Mutations in a nanobody directed at cyclic pyranopterin monophosphate synthase

The binder covers a surface of bacterial cyclic pyranopterin monophosphate synthase that is formed mainly by β-strands and is rich in arginine, glutamate and threonine. It is a 126-residue nanobody, and both chains are numbered sequentially, without an antibody numbering scheme. All structures and outcomes here are computed predictions, untested by experiment.

Target sequence: MTEWTHLDQEGRPRMVDVGDKPVTRRRALAEARIELGVEVLEKLLDDALPKGNALAVATVAGVQAAKRTGDTVPLCHPLPLEHVRVEFESDRMTGSVRVICETATTARTGVEMEALCGVTGAALALYDMCKALHRGIRIESVRLLLKEGGKSGRWEADS

Starting design: QVQLVESGGGLVQAGGSLRLSCAASGNFFSSYYMGWYRQTPGSQRELVATIFRGRDYEAGNTNYVDSVKGRFTISGDNAKNTVYLQMSSLKPEDTAVYYCNLEYFGPRPGESEDYWGQGTQVTVSS

Structure prediction before any mutation:
Amino acid sequence: MTEWTHLDQEGRPRMVDVGDKPVTRRRALAEARIELGVEVLEKLLDDALPKGNALAVATVAGVQAAKRTGDTVPLCHPLPLEHVRVEFESDRMTGSVRVICETATTARTGVEMEALCGVTGAALALYDMCKALHRGIRIESVRLLLKEGGKSGRWEADS
Amino acid sequence: QVQLVESGGGLVQAGGSLRLSCAASGNFFSSYYMGWYRQTPGSQRELVATIFRGRDYEAGNTNYVDSVKGRFTISGDNAKNTVYLQMSSLKPEDTAVYYCNLEYFGPRPGESEDYWGQGTQVTVSS
Repeated sequence: MTEWTHLDQEGRPRMVDVGDKPVTRRRALAEARIELGVEVLEKLLDDALPKGNALAVATVAGVQAAKRTGDTVPLCHPLPLEHVRVEFESDRMTGSVRVICETATTARTGVEMEALCGVTGAALALYDMCKALHRGIRIESVRLLLKEGGKSGRWEADS
Repeated sequence: QVQLVESGGGLVQAGGSLRLSCAASGNFFSSYYMGWYRQTPGSQRELVATIFRGRDYEAGNTNYVDSVKGRFTISGDNAKNTVYLQMSSLKPEDTAVYYCNLEYFGPRPGESEDYWGQGTQVTVSS
């Protein structure tokens, strides 16, 4: 069994002490899937002509969420991210949008939570922009795809 | 295709200085790291210093392993695609092969490419 690292000897929450960990290159990739439905997705993409802004807003929301992960995940060390990229893949046939977030920095701890927060923040922004059209929007399959750096090296999700 | 050409290694007495340089050839349109790693026989390659180059606020950001902070300085010349490592107050423990690295973030998310130089020997005598 793995020891709990976010608890002190009295069982209270704490940040993990990383002072002895080496500084290494850290990278992560996460994804989420947003089910808008075909009709809503068509309206989003059609409105996006003056409105490449809807996806641009979601991109900004994702980047901001990744950079503010410490505000969302209370025991996560604040990290200055050096690279953040948020992108979208739309499937008009199913009404689904895939959000992808890539994060990188040079630090003592990984950036997987930042990538996960990035896709979640972007997905919430898309939800907010589309909710007047459909209250049953689903954000699904939030997961990590890739983590690199530190002692454990490289990890990839099964496809 | 990216090629990295390193220079500046050699033998120096403890307390001395060296300046390594690494020129990169290739066409870079997005964010990437350049930096230096070092390796001694029987050990894994370890990070020494990095510089990030990209479009956003963090462009030009530098990082160092603890053992070289205050002694080594990484810098870049964007016009020449060249990165320098100024090494000062050298110690025998700094003796290693130093490798230039470039990690390019590819056109699609999750695609990255690592490029390495051939390495240059730095030897610090007592």

The target's strands present R25, R27, E82, H83, R85, E102 and A104 to T106, with V23 and R108 in loops. The starting design meets this surface with its three complementarity-determining regions (CDRs) and part of its framework, and serves as the first running best.

(1) Assuming the binder acquires Y33->V + G106->Y, the complex is predicted to be far less stable. In CDR1, Y33 lies against target R25, E82 and T105, hydrogen bonding to E82 and the T105 backbone, while in CDR3 the backbone of G106 bonds to target R85. Valine cannot supply the tyrosine's hydrogen bonds, and a ring replacing glycine may crowd the loop. The variant has no reliable modelled pose, so both explanations are inferences.

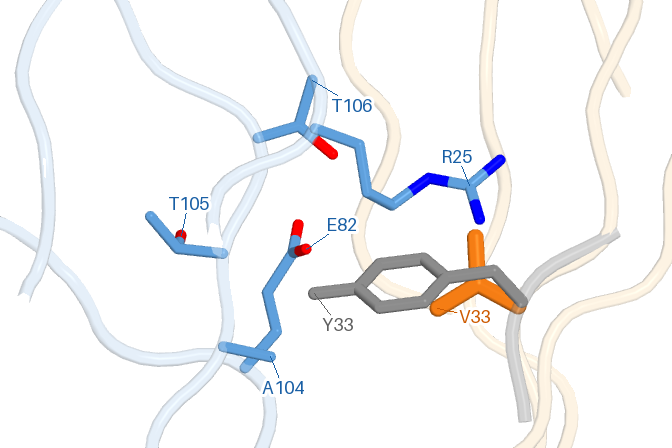
Y33->V overlaid on the earlier design's pose near target R25, E82 and T105, with the old side chain gray, the new one orange and target residues blue. Each close-up shows one of several predicted models, with close polar atoms joined by dashes; only those that persist from model to model count as bonds in the text.

(2) The T50->Q substitution greatly reduces predicted affinity for the target. T50 in CDR2 hydrogen bonds to target T106, whereas the glutamine variant cannot be placed with confidence. Since glutamine is also polar, the position seems to need a short side chain as well as any ability to hydrogen bond.

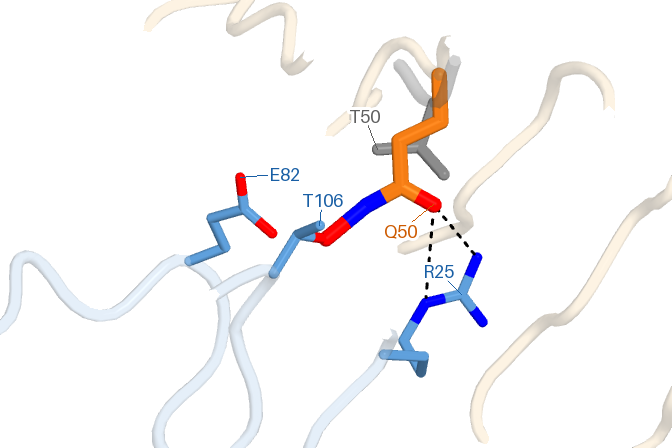
T50->Q beside target R25, E82 and T106.

(3) Of the running best and the E58->K + G106->D + G110->N variant, the better predicted binder is the running best, by a wide margin. Binder E58 rests against target E82, and the backbones of G106 and G110 bond to target R85 and E102, respectively. The variant's contacts are uncertain. Its new charges look complementary to E82 and R85, but any benefit may be outweighed by losing two glycines that could let CDR3 bend close to the strands.

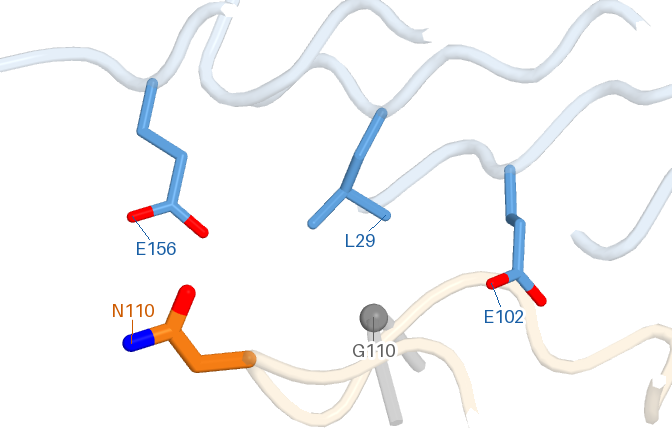
G110->N overlaid on the earlier design's pose, with target L29, E102 and E156.

(4) S30->G is predicted to improve binding. Neither serine nor glycine at this CDR1 position keeps a steady contact with the target, so the contacts do not explain the gain. The mutation is carried forward in the new running best.

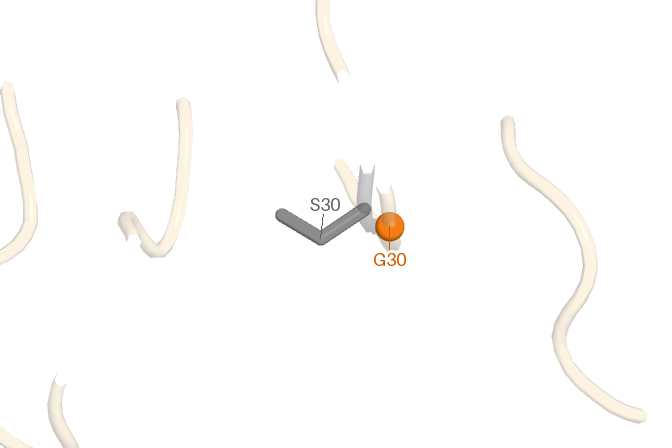
S30->G, with no target residue near enough to be drawn.

(5) It seems from the prediction that the D56->S variant binds about as strongly as the running best. In CDR2, the aspartate only grazes target H83 and the serine only grazes target E82, which suggests that this peripheral position contributes little either way. D56 is retained.

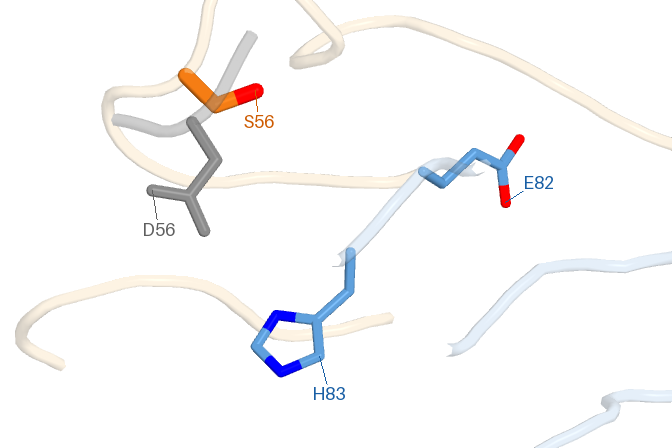
D56->S beside target E82 and H83.

(6) With S31->H + Y33->K + F105->Q in place, computed binding is far weaker than for the running best. Binder S31 merely brushes target H83, but Y33 has its contacts around target E82, and F105 covers target R27, H83 and A104 while its backbone bonds to R85. No dependable pose emerges for the variant. Replacing two aromatic rings with flexible polar chains plausibly removes much of the central packing.

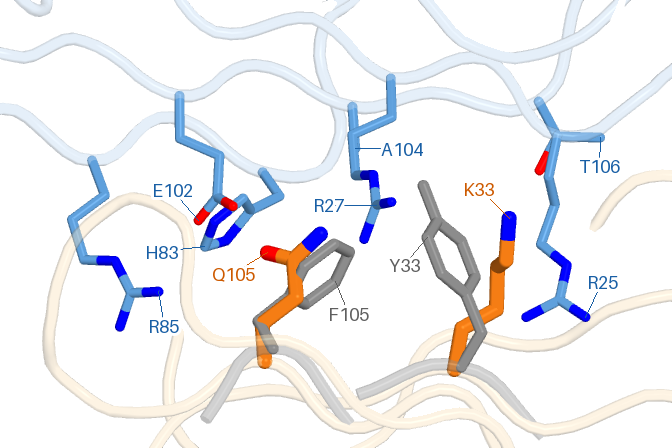
Y33->K + F105->Q overlaid on the earlier design's pose, among target residues including R25, R27, H83 and A104.

(7) Assuming the binder acquires Y33->W + G54->Y, the complex is expected to be more stable. W33 keeps the tyrosine's packing against target R25 and T105 and its hydrogen bond to E82, reaches R27 and A104, and bonds to T106 in place of the T105 backbone. Elsewhere, binder L47 loses contact with target V23, and binder E58 and N63 lose their packing and hydrogen bond, respectively, to target E82. Binder position 54 has no steady contact before or after, so the broader ring of W33 is a plausible cause, though it is not tested alone. Both mutations are carried forward.

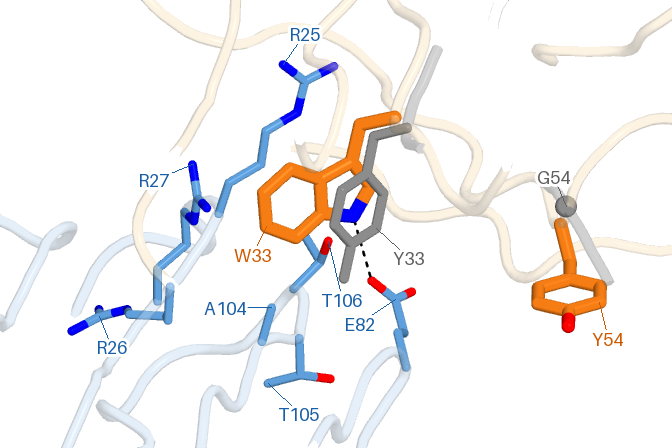
Y33->W + G54->Y, with target residues including R25, R27, E82, A104 and T106.

(8) The F52->M + F105->P + G106->Y combination sharply reduces predicted affinity. In the running best, F52 lies over target E82 and H83, F105 covers target R27, H83 and A104, and the G106 backbone bonds to target R85. How the variant would sit is unclear. It gives up both rings at target H83, and proline followed by tyrosine may also distort CDR3.

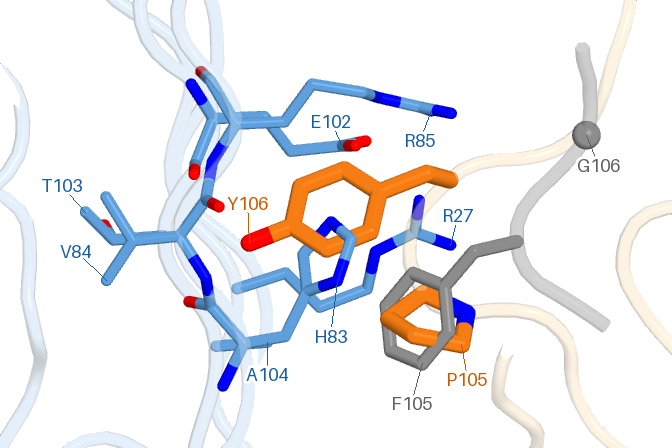
F105->P + G106->Y overlaid on the earlier design's pose, near target R27, H83, R85 and A104.

(9) Between the running best and the T50->L + N101->L variant, the prediction strongly favors the running best. Binder T50 and N101 both hydrogen bond to target R25 at this stage, and T50 also sits against target T106. The variant yields no trustworthy pose. Leucine side chains cannot accept hydrogen bonds, so the pair would probably leave the arginine's charged end short of partners.

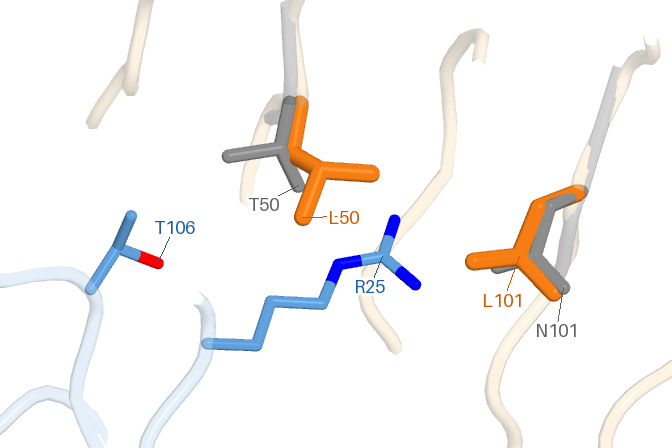
T50->L + N101->L overlaid on the earlier design's pose, with target R25 and T106.

(10) F29->S + S31->D + Y57->G is expected to improve binding. Where S31 barely reached target H83, D31 both packs against it and hydrogen bonds to it, as suits a carboxylate beside an imidazole ring. Binder positions 29 and 57 make no steady contact in either form, and binder N61 loses its hydrogen bond to target E82. The new H83 contact may contribute, but cannot be separated from the removal of two aromatic side chains. All three mutations enter the running best.

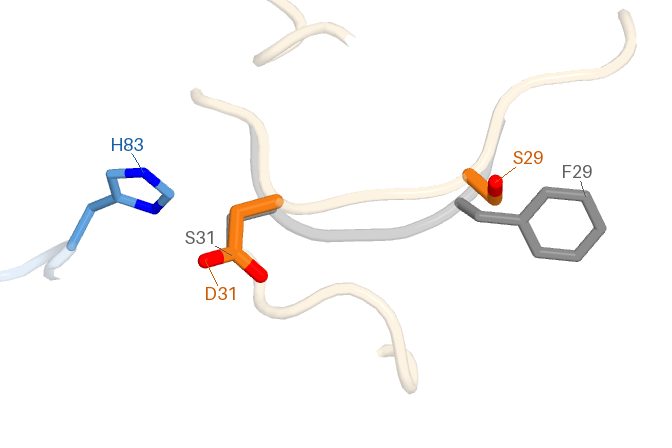
S31->D + F29->S, with target H83.

(11) The F52->M + N101->G variant appears, as modelled, to bind much less strongly than the running best. It removes the ring lying on target E82 and H83 and the amide bonded to target R25, and its own contacts cannot be assigned reliably. Flexible methionine may be a poor substitute for a flat ring, and glycine has no side chain to offer the arginine.

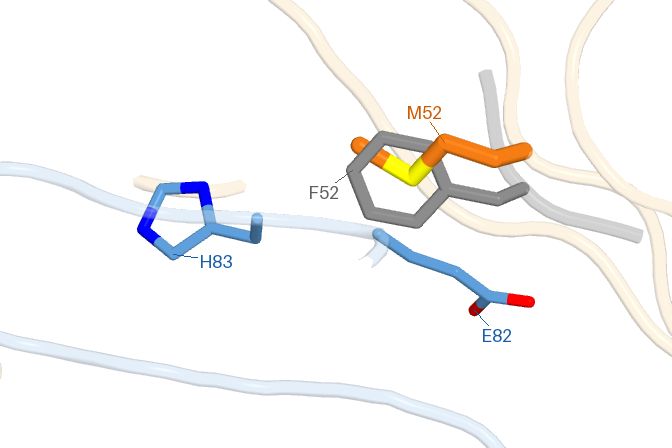
F52->M beside target E82 and H83.

(12) With D31->S + Y54->G + E103->L in place, predicted binding is far weaker than for the running best. Binder E103 forms salt bridges with target R25 and R27, whereas L103 only rests against R25. S31 keeps the hydrogen bond to target H83 but not the packing, and G54 loses a marginal contact with target E82. Binder T50 also disengages from target R25 and T106, and binder F105 from target R27. New contacts from binder L47, P107 and D114 to target V23, R85 and R25, respectively, do not compensate. The E103 salt bridges may be worth more than relief from the like charge of nearby target E148, although the three mutations are not separated.

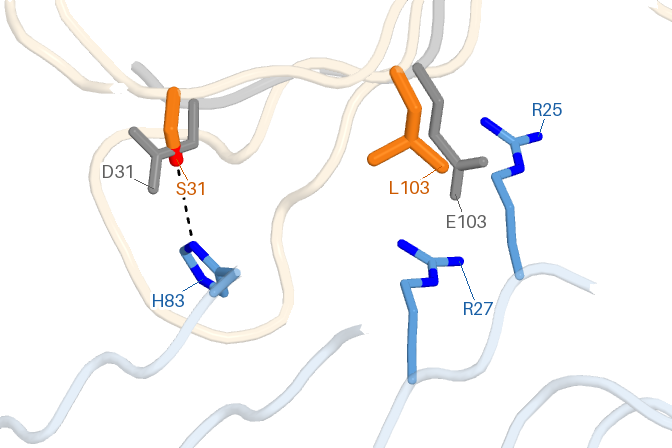
E103->L + D31->S, with target R25, R27 and H83.

(13) Assuming the binder acquires G110->S + S112->P, the modelled complex is less stable. The backbone hydrogen bond at binder position 110 shifts from target E102 to target R27, and P112 leans on R27 where S112 hydrogen bonded to it. Binder P109 gains packing against target E102. The loop stays engaged, but its original hydrogen bonds seem to suit this charged patch better.

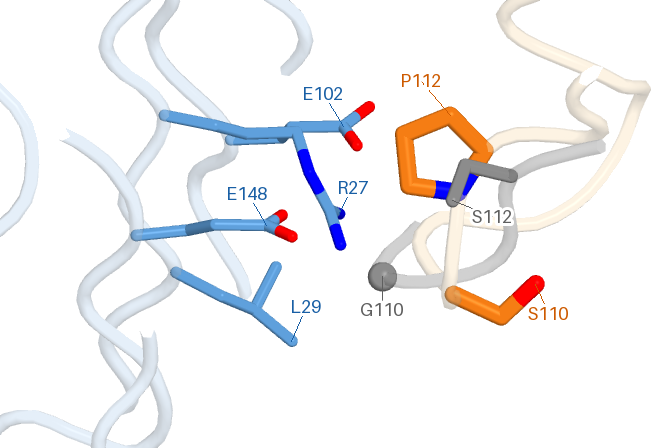
G110->S + S112->P, with target R27, L29, E102 and E148.

(14) The P109->A + G110->S + E111->I combination greatly reduces computed affinity. Binder P109 sits against target E87 and I100, the G110 backbone bonds to target E102, and E111 lightly touches target R27 and E102. The variant cannot be positioned with confidence. Proline followed by glycine often shapes a tight turn, so replacing both may alter the loop as well as reduce its packing.

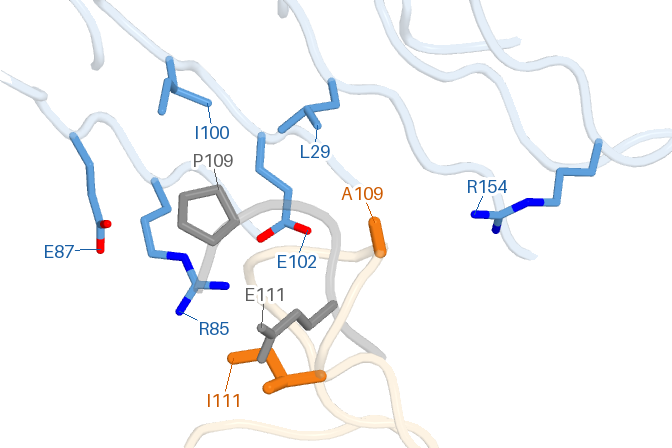
P109->A + E111->I overlaid on the earlier design's pose, near target residues including E87, I100 and E102.

(15) Of the running best and the N101->H + F105->M + G110->S variant, the better predicted binder is by far the running best. There, N101 bonds to target R25, F105 spans target R27, H83, E102 and A104, and the G110 backbone bonds to target E102. The variant gives no convincing pose. Histidine may be too bulky beside target R25, methionine may cover less than the ring, and serine may constrain the turn.

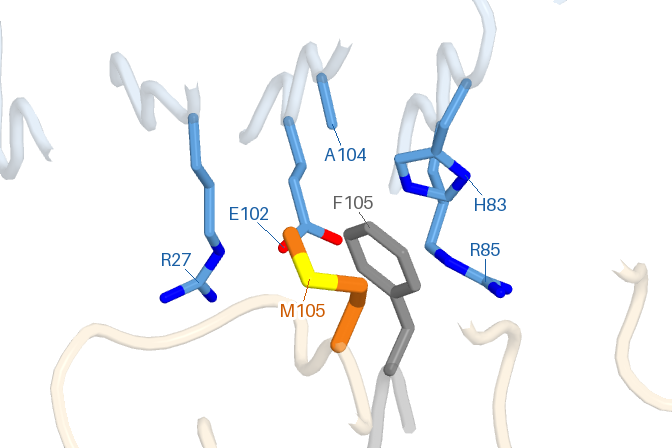
F105->M among target R27, H83, R85, E102 and A104.

The best design overall is variant 10, which carries F29->S + S30->G + S31->D + Y33->W + G54->Y + Y57->G. It is predicted to bind far better than the starting design, and its interface is modelled with confidence.

Final design: QVQLVESGGGLVQAGGSLRLSCAASGNFSGDYWMGWYRQTPGSQRELVATIFRYRDGEAGNTNYVDSVKGRFTISGDNAKNTVYLQMSSLKPEDTAVYYCNLEYFGPRPGESEDYWGQGTQVTVSS

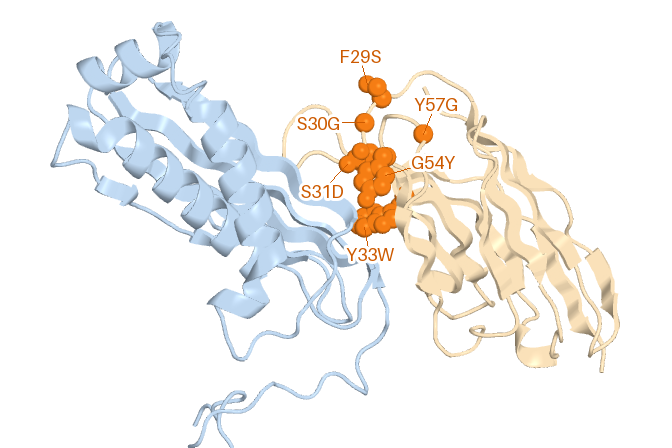
The whole final complex, with the target pale blue, the binder pale orange and side chains that differ from the start as orange spheres.

The predictions favor a binder that lays aromatic rings across the strands and surrounds them with polar partners for the target's charges. Binder W33 covers target R25, A104 and T105 while bonding to E82 and T106, and binder F52 and F105 both meet target H83. Short polar side chains at binder T50 and N101 engage target R25. Acidic binder residues pair with basic or hydrogen-donating target groups: E103 with R25 and R27, D31 with H83, and the unvaried D66 with R108. In CDR3, the predictions favor keeping G106, P109, G110 and S112, which supply close packing and hydrogen bonds.

The changes to avoid, on these predictions, are lengthening binder T50, replacing the central rings with nonaromatic residues, removing the polar partners of target R25 and R27, and adding side chains to the CDR3 glycines. Only the first rests on a single mutation; the others are inferred from mutations made together.